# Interface mutations in a minibinder against a CBS domain-containing protein

The target was a CBS domain-containing protein from Streptosporangiales.

Target sequence: MRIANVYRPLVFGCSVSATLPEVARRMTEKNIGALAVLEADRVAGVITERDLVTALATSDDPAGLSAGMCASSDIKTATLDEDTREVARRMLDHGIRHIPVDQDGRLIGMVSMRDLLALETLAP

Starting minibinder sequence: SSILIKEIVKVLTDDDYDEMARELVNAGYYGFIYDDDGNIWFEKDGKKYKYSLEEFLELYLKVFFN

Structure prediction before any mutation:
Amino acid sequence: MRIANVYRPLVFGCSVSATLPEVARRMTEKNIGALAVLEADRVAGVITERDLVTALATSDDPAGLSAGMCASSDIKTATLDEDTREVARRMLDHGIRHIPVDQDGRLIGMVSMRDLLALETLAP
Amino acid sequence: SSILIKEIVKVLTDDDYDEMARELVNAGYYGFIYDDDGNIWFEKDGKKYKYSLEEFLELYLKVFFN
């Protein structure tokens, strides 16, 4: 199956200045593990649950950090024409639970491992 | 119309907005981001837009239902 058939085109985002507690609240409220980080009129990066865990593990004051300070700038992406099984394997190999979908350098959506697993099991 | 739009927005879910975005992709819209101020960002013909949920619903209806 192709990523084009399973990706979510609506990505949740937060401000680059959002604090980590605000980021965590939004992830909880939206039941999602990744957010686009917005600066001015562009996507500056992606912040994930792993980034929050890393900040807790390495910072003396993680609540004082912002999404912009903690977001991943070296982001692994998928494309619309990639095979879902190959993307799922790549996510497993890199310990990634959410992967941005890129087209021509633009963030156009997101895929979660949960979404890919739901298709493989024929479960809701 | 504005009052009806506001009432509809109150009952729409994130999955509803995702489905609207999916249909709008077929009409040449892309890059949908729902920000933490309650706005949806998107692009069309190389231009960037930032719409409220009400404006986004109005766009969707205009594109598909006129």

All structures here were predicted, and every outcome reflects a computed assessment of the interface rather than a measurement.

## The binder's sheet and second helix

The first step, R22->D/W41->I, scored below the starting design, which remained the baseline. In the binder's second helix, R22 had hydrogen-bonded to the backbone of target Y7; aspartate kept only the contact with target P9. On the second strand, isoleucine still met target L38 and D41 but lost the tryptophan's contact with A40. Either loss may have outweighed a new salt bridge between binder K50 and target D41.

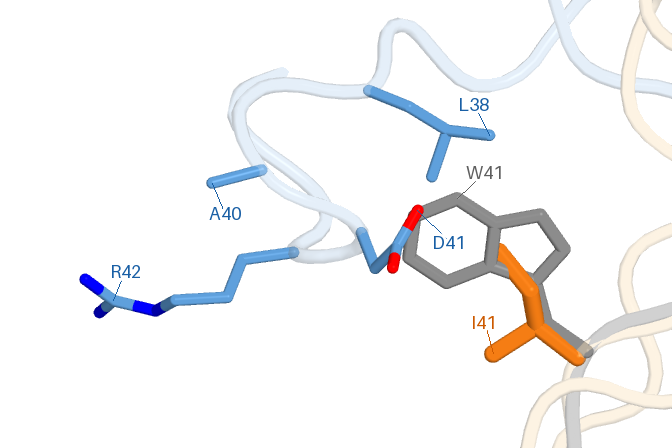
W41->I beside target L38, A40 and D41, with the old side chain in gray, the new one in orange and target residues in blue. These views use one predicted model apiece and draw its polar contacts as dashes; a bond that most other predictions lack is treated as absent in the text.

Y34->T, in the binder's first strand, also scored below the baseline. The backbone hydrogen bonds pairing this position with target V11 and G13 survived, and threonine added a hydrogen bond to target R26. However, tyrosine had covered both target L10 and F12, whereas the short, branched threonine reached only L10. Binder D36 also lost its bonds to the backbone of target G13 and S15, while gaining a salt bridge with R26.

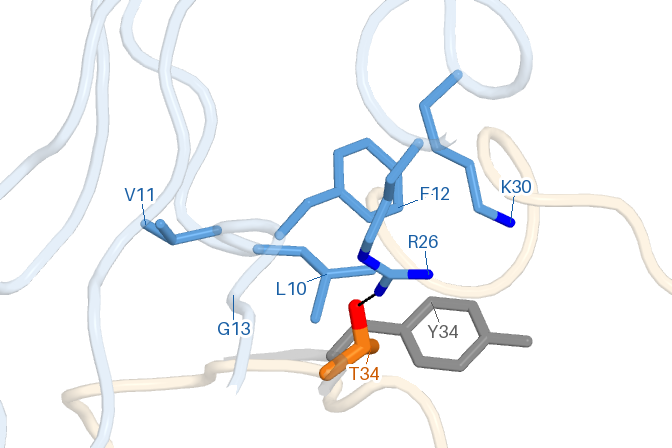
Y34->T with target L10, F12 and R26.

With Y34->P/D36->N, the design fell far below the baseline. The binder could not be placed reliably on the target, so there were no new contacts to interpret. Proline lacks the amide hydrogen used in strand pairing, making it a plausible cause, although its effect was not separated from that of the loop mutation.

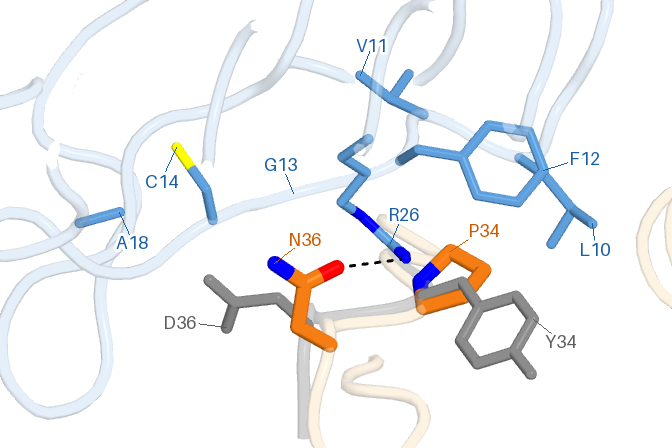
Y34->P/D36->N near target V11, G13, C14 and R26.

D18->T, in the second helix, scored above the baseline and was carried forward. Aspartate had rested against target L10 and hydrogen-bonded to its backbone; threonine kept the contact without the bond. A neutral side chain bearing a methyl group probably suited the leucine better than a carboxylate, which is costly to withdraw from water.

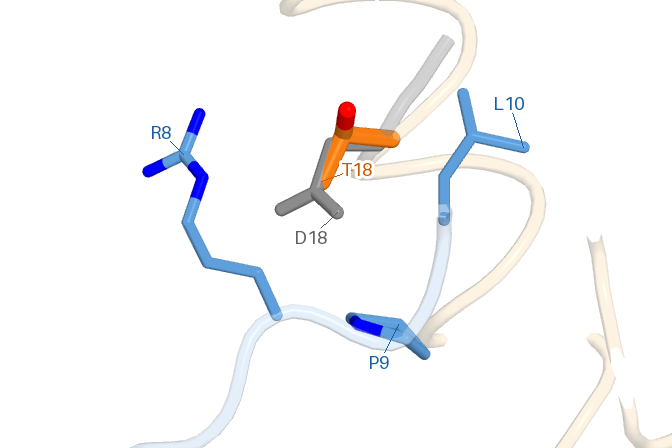
D18->T beside target R8, P9 and L10.

The next step, D15->E/K48->I, scored level with the new baseline and was not kept. Glutamate in the second helix formed a salt bridge with target R8, where the baseline's aspartate had no steady contact. On the third strand, isoleucine gave up the lysine's hydrogen bond to the backbone of target D41. The effects may have cancelled, or both may have been small.

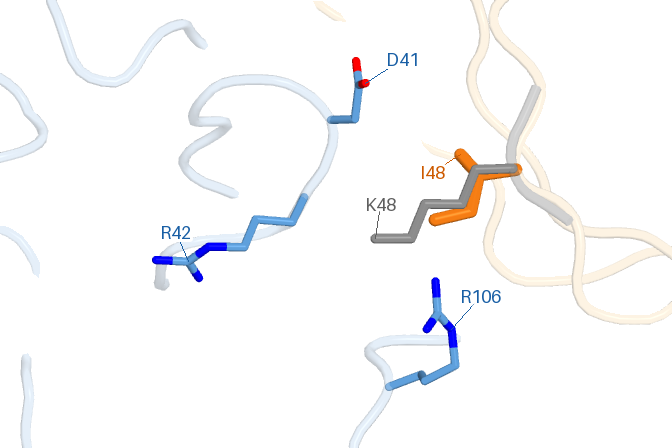
K48->I near target D41, R42 and R106.

## The hydrophobic patch and its borders

Shortening a first-strand side chain by I33->V left the design about even with the baseline, and isoleucine stayed. It had lain against target V11, A36 and L38, and valine retained A36 and L38. This nonpolar patch apparently tolerated a slightly smaller aliphatic partner.

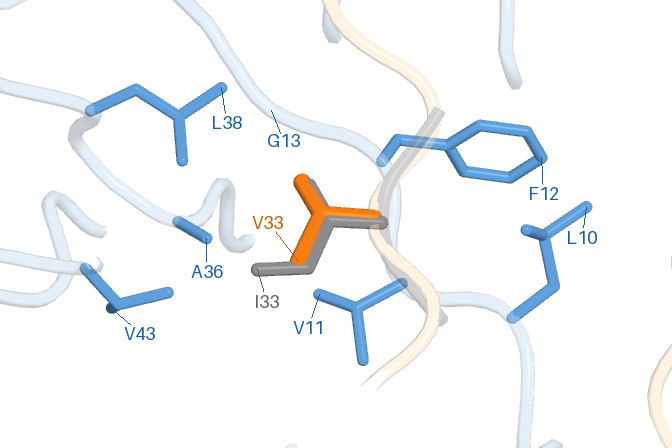
I33->V facing target V11, A36 and L38.

I33->F/W41->Y scored far below the baseline. Phenylalanine kept the isoleucine's partners and extended to target V43 and L107, while tyrosine met target L38 and D41 as tryptophan had. The contacts alone did not explain the drop, though a rigid ring at binder position 33 may have fitted the patch poorly.

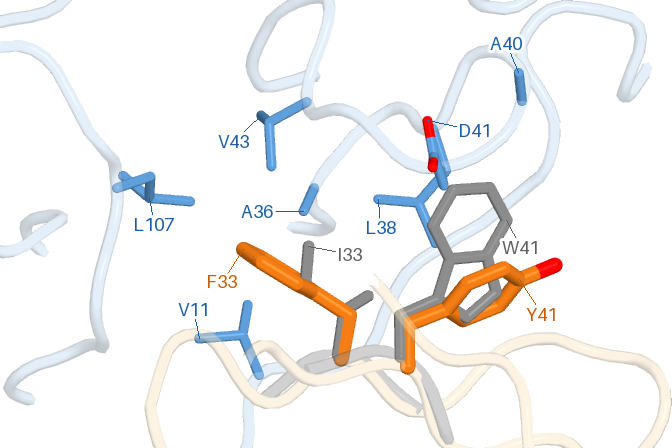
I33->F/W41->Y among target V11, L38, D41, V43 and L107.

D35->N/W41->L scored above the baseline and replaced it. In the first strand, asparagine preserved the backbone hydrogen bond to target R26, added a bond to the backbone of target C14 and came against L38. Leucine kept the tryptophan's contacts with target L38 and D41, and binder K50 also met D41. Removing a charge near the hydrophobic patch may have helped, as may the more compact leucine, but neither mutation was tested alone.

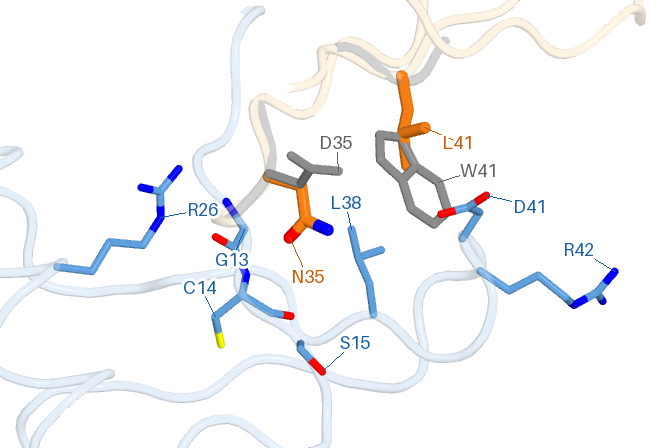
D35->N/W41->L with target C14, R26, L38 and D41.

Y30->F/E43->D made no appreciable difference, and the baseline stood. In the loop before the first strand, tyrosine had leaned on target R106, whereas phenylalanine only grazed R106 and I108. On the second strand, the shorter acid maintained the salt bridge with target R106, suggesting that either length could serve.

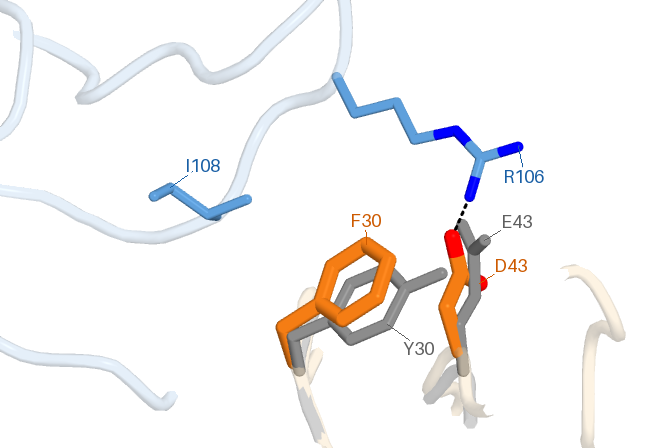
Y30->F/E43->D beside target R106 and I108.

Mutating the loops at both ends of the first strand, G31->Y/D36->T, put the design far below the baseline. Tyrosine settled against target R106 and I108, where glycine had made little contact. Threonine still touched target R26 but lost the aspartate's contact with C14 and its bonds to the backbone of G13 and S15. Those losses could have been responsible, as could the removal of a glycine, which permits backbone conformations that other residues resist.

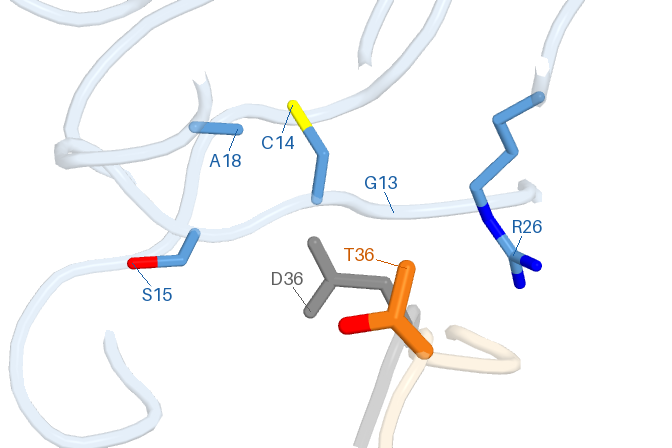
D36->T near target G13, C14, S15 and R26.

I33->F/N35->Y likewise scored far below the baseline. Phenylalanine again reached target V43 and L107, this time losing L38. Tyrosine lay along target C14, S15 and L38 without the hydrogen bonds that binder N35 had made to C14 and R26. Both designs containing F33 had now fared badly, which cast suspicion on the ring without isolating it.

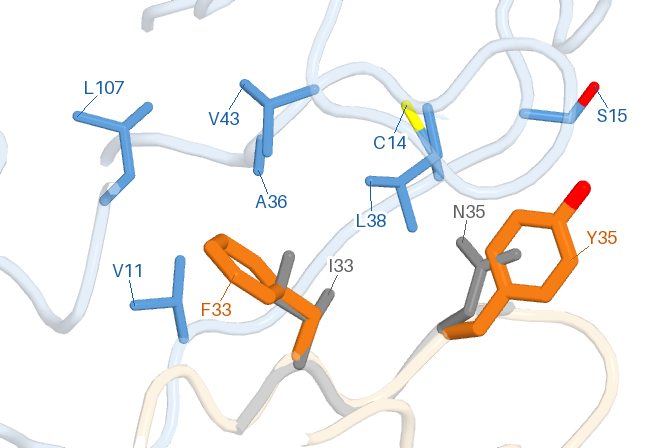
I33->F/N35->Y with target C14, S15, L38, V43 and L107.

## The paired strand, its loops and the adjacent helix

Y30->S/Y34->M scored above the baseline, and both mutations were carried forward. Serine replaced the ring's contact with target R106 by a hydrogen bond. Methionine preserved the strand pairing and covered target L10 and F12, perhaps adapting to them more readily than tyrosine. Nearby, binder D36 exchanged its backbone bond with target G13 for a salt bridge with R26, and binder N35 lost its contacts with target C14 and L38. The gain could not be assigned to either mutation alone.

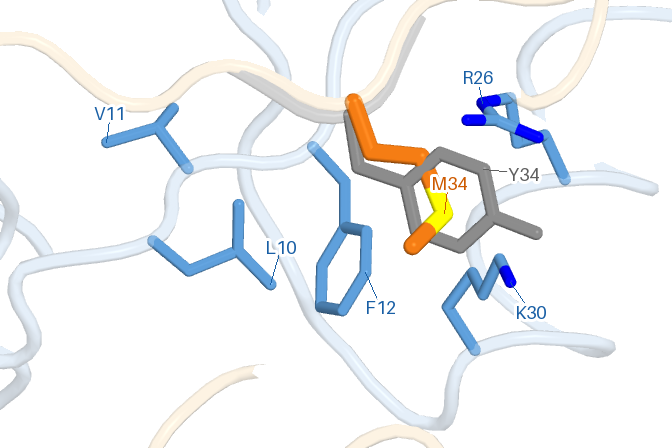
Y34->M beside target L10, F12, R26 and K30.

Lengthening the loop acid by D36->E gave a result on a par with this baseline and was not adopted. Glutamate kept the contact with target C14 and the bond to the S15 backbone, but lay against S15 and R26 without the salt bridge. That bridge therefore seemed replaceable.

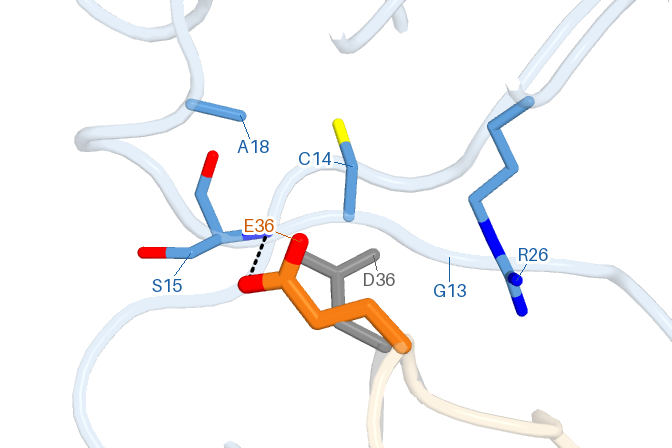
D36->E with target C14, S15 and R26.

On its own, D15->E scored level with the baseline and was set aside. The longer side chain formed a salt bridge with target R8, which aspartate had only brushed. Exposed ion pairs often contribute little because water competes for both partners, and that may have applied here.

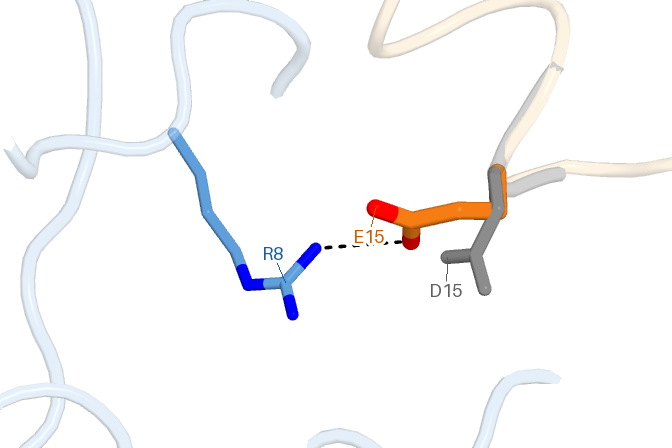
D15->E opposite target R8.

V25->W, further along the second helix, scored far below the baseline. Valine had made only glancing contact with target Y7 and P9. Tryptophan met target L80 instead, and binder K50 no longer rested against target D41. The bulky indole may have shifted the binder's seating, so a lightly engaged position did not necessarily offer spare room.

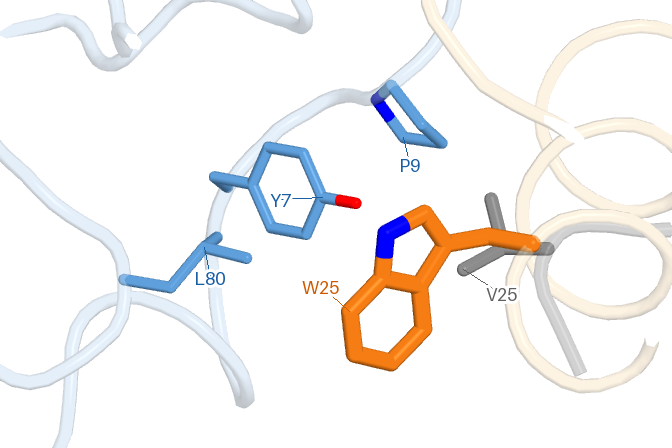
V25->W near target Y7, P9 and L80.

D15->E/E58->D scored about the same as the baseline, which was retained. The salt bridge with target R8 reappeared, although binder R22 now lay close to that like-charged arginine. Position 58, in the binder's third helix, had no lasting target contact with either acid.

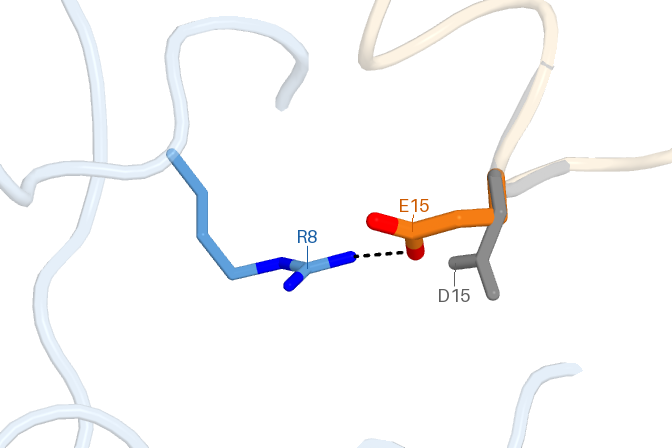
D15->E and target R8.

M34->E/D36->M also matched the baseline without displacing it. Glutamate kept the strand pairing and the contact with target F12, losing L10 but gaining a salt bridge with K30. Methionine in the loop touched target C14 and R26 without the aspartate's polar bonds. The new ion pair may have offset these losses.

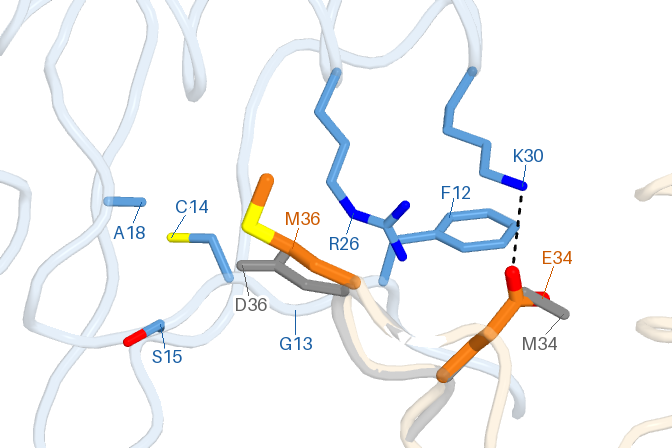
M34->E/D36->M among target F12, C14, R26 and K30.

With M34->I/I40->T, the design dropped far below the baseline. Isoleucine at position 34 retained the methionine's partners, while threonine on the second strand lost a marginal contact with target L10. Binder D36 lost its salt bridge with target R26, but contacts appeared elsewhere, leaving the size of the drop unexplained. Like the threonine tried earlier at position 34, isoleucine branches at its beta carbon, a shape that may have fitted poorly there. Alternatively, T40 may have weakened the binder's own core.

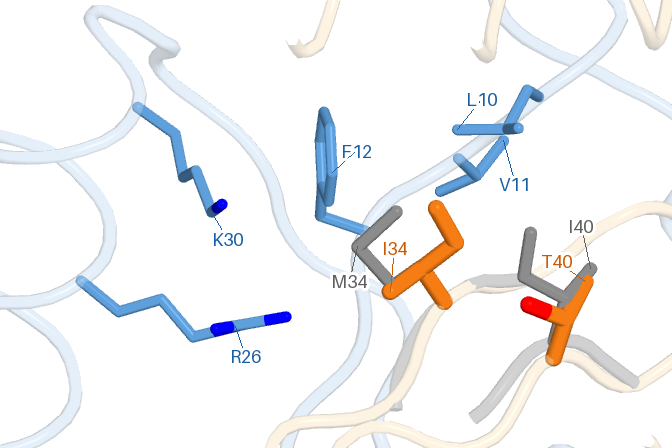
M34->I/I40->T beside target L10, F12 and R26.

D15->E/F64->I scored level with the baseline and was not taken up. Glutamate again paired with target R8, while binder D36 touched target R26 without its salt bridge. Neither residue at position 64, in the third helix, engaged the target steadily.

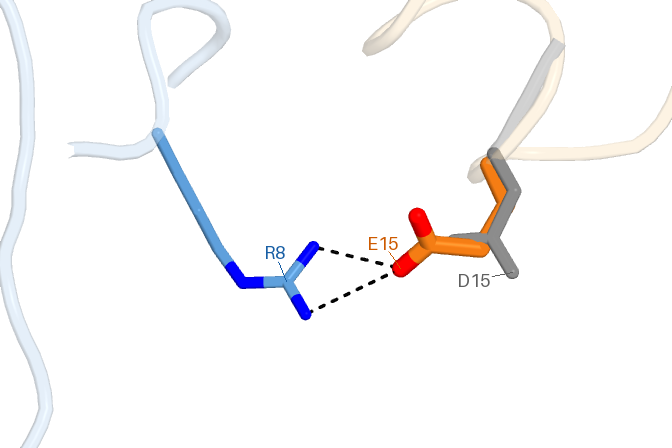
D15->E facing target R8.

## The interface as a whole

The best design carried D18->T/Y30->S/Y34->M/D35->N/W41->L. It scored far above the starting design, and its interface was predicted with confidence.

Final sequence: SSILIKEIVKVLTDDDYTEMARELVNAGYSGFIMNDDGNILFEKDGKKYKYSLEEFLELYLKVFFN

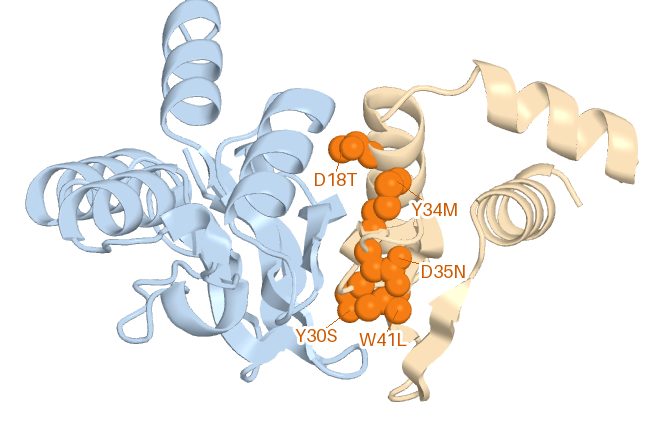
The final complex, with the target in pale blue, the binder in pale orange and side chains that differ from the start as orange spheres.

The predictions favored a binder strand paired with the target's own, through backbone bonds from binder F32 and M34 to target V11 and from M34 to target G13. Nonpolar side chains flanked this pairing: binder F32 against target P9 and L10, and binder I33 against target V11, A36 and L38. Isoleucine or valine served at position 33. At position 34, the best design used an unbranched methionine to cover target L10 and F12, although glutamate reaching target K30 was tolerated alongside a loop mutation.

Around this core, the only isolated gain came from a small, neutral threonine at binder position 18, beside target L10. Binder N35 and L41 were favored together, as was S30 with M34. Polar contacts lined the rim, joining binder D14 to target K30, binder R22 to the target Y7 backbone, binder S30 and E43 to target R106, binder D36 to target S15 and R26, and binder K50 to target D41. An added salt bridge to target R8 brought no predicted benefit.

The predictions disfavored tryptophan at binder position 25 and threonine at 34. Less certainly, because these came paired with other mutations, they also argued against proline or isoleucine at 34, phenylalanine at 33, tyrosine at 31 or 35, and an acid in place of R22.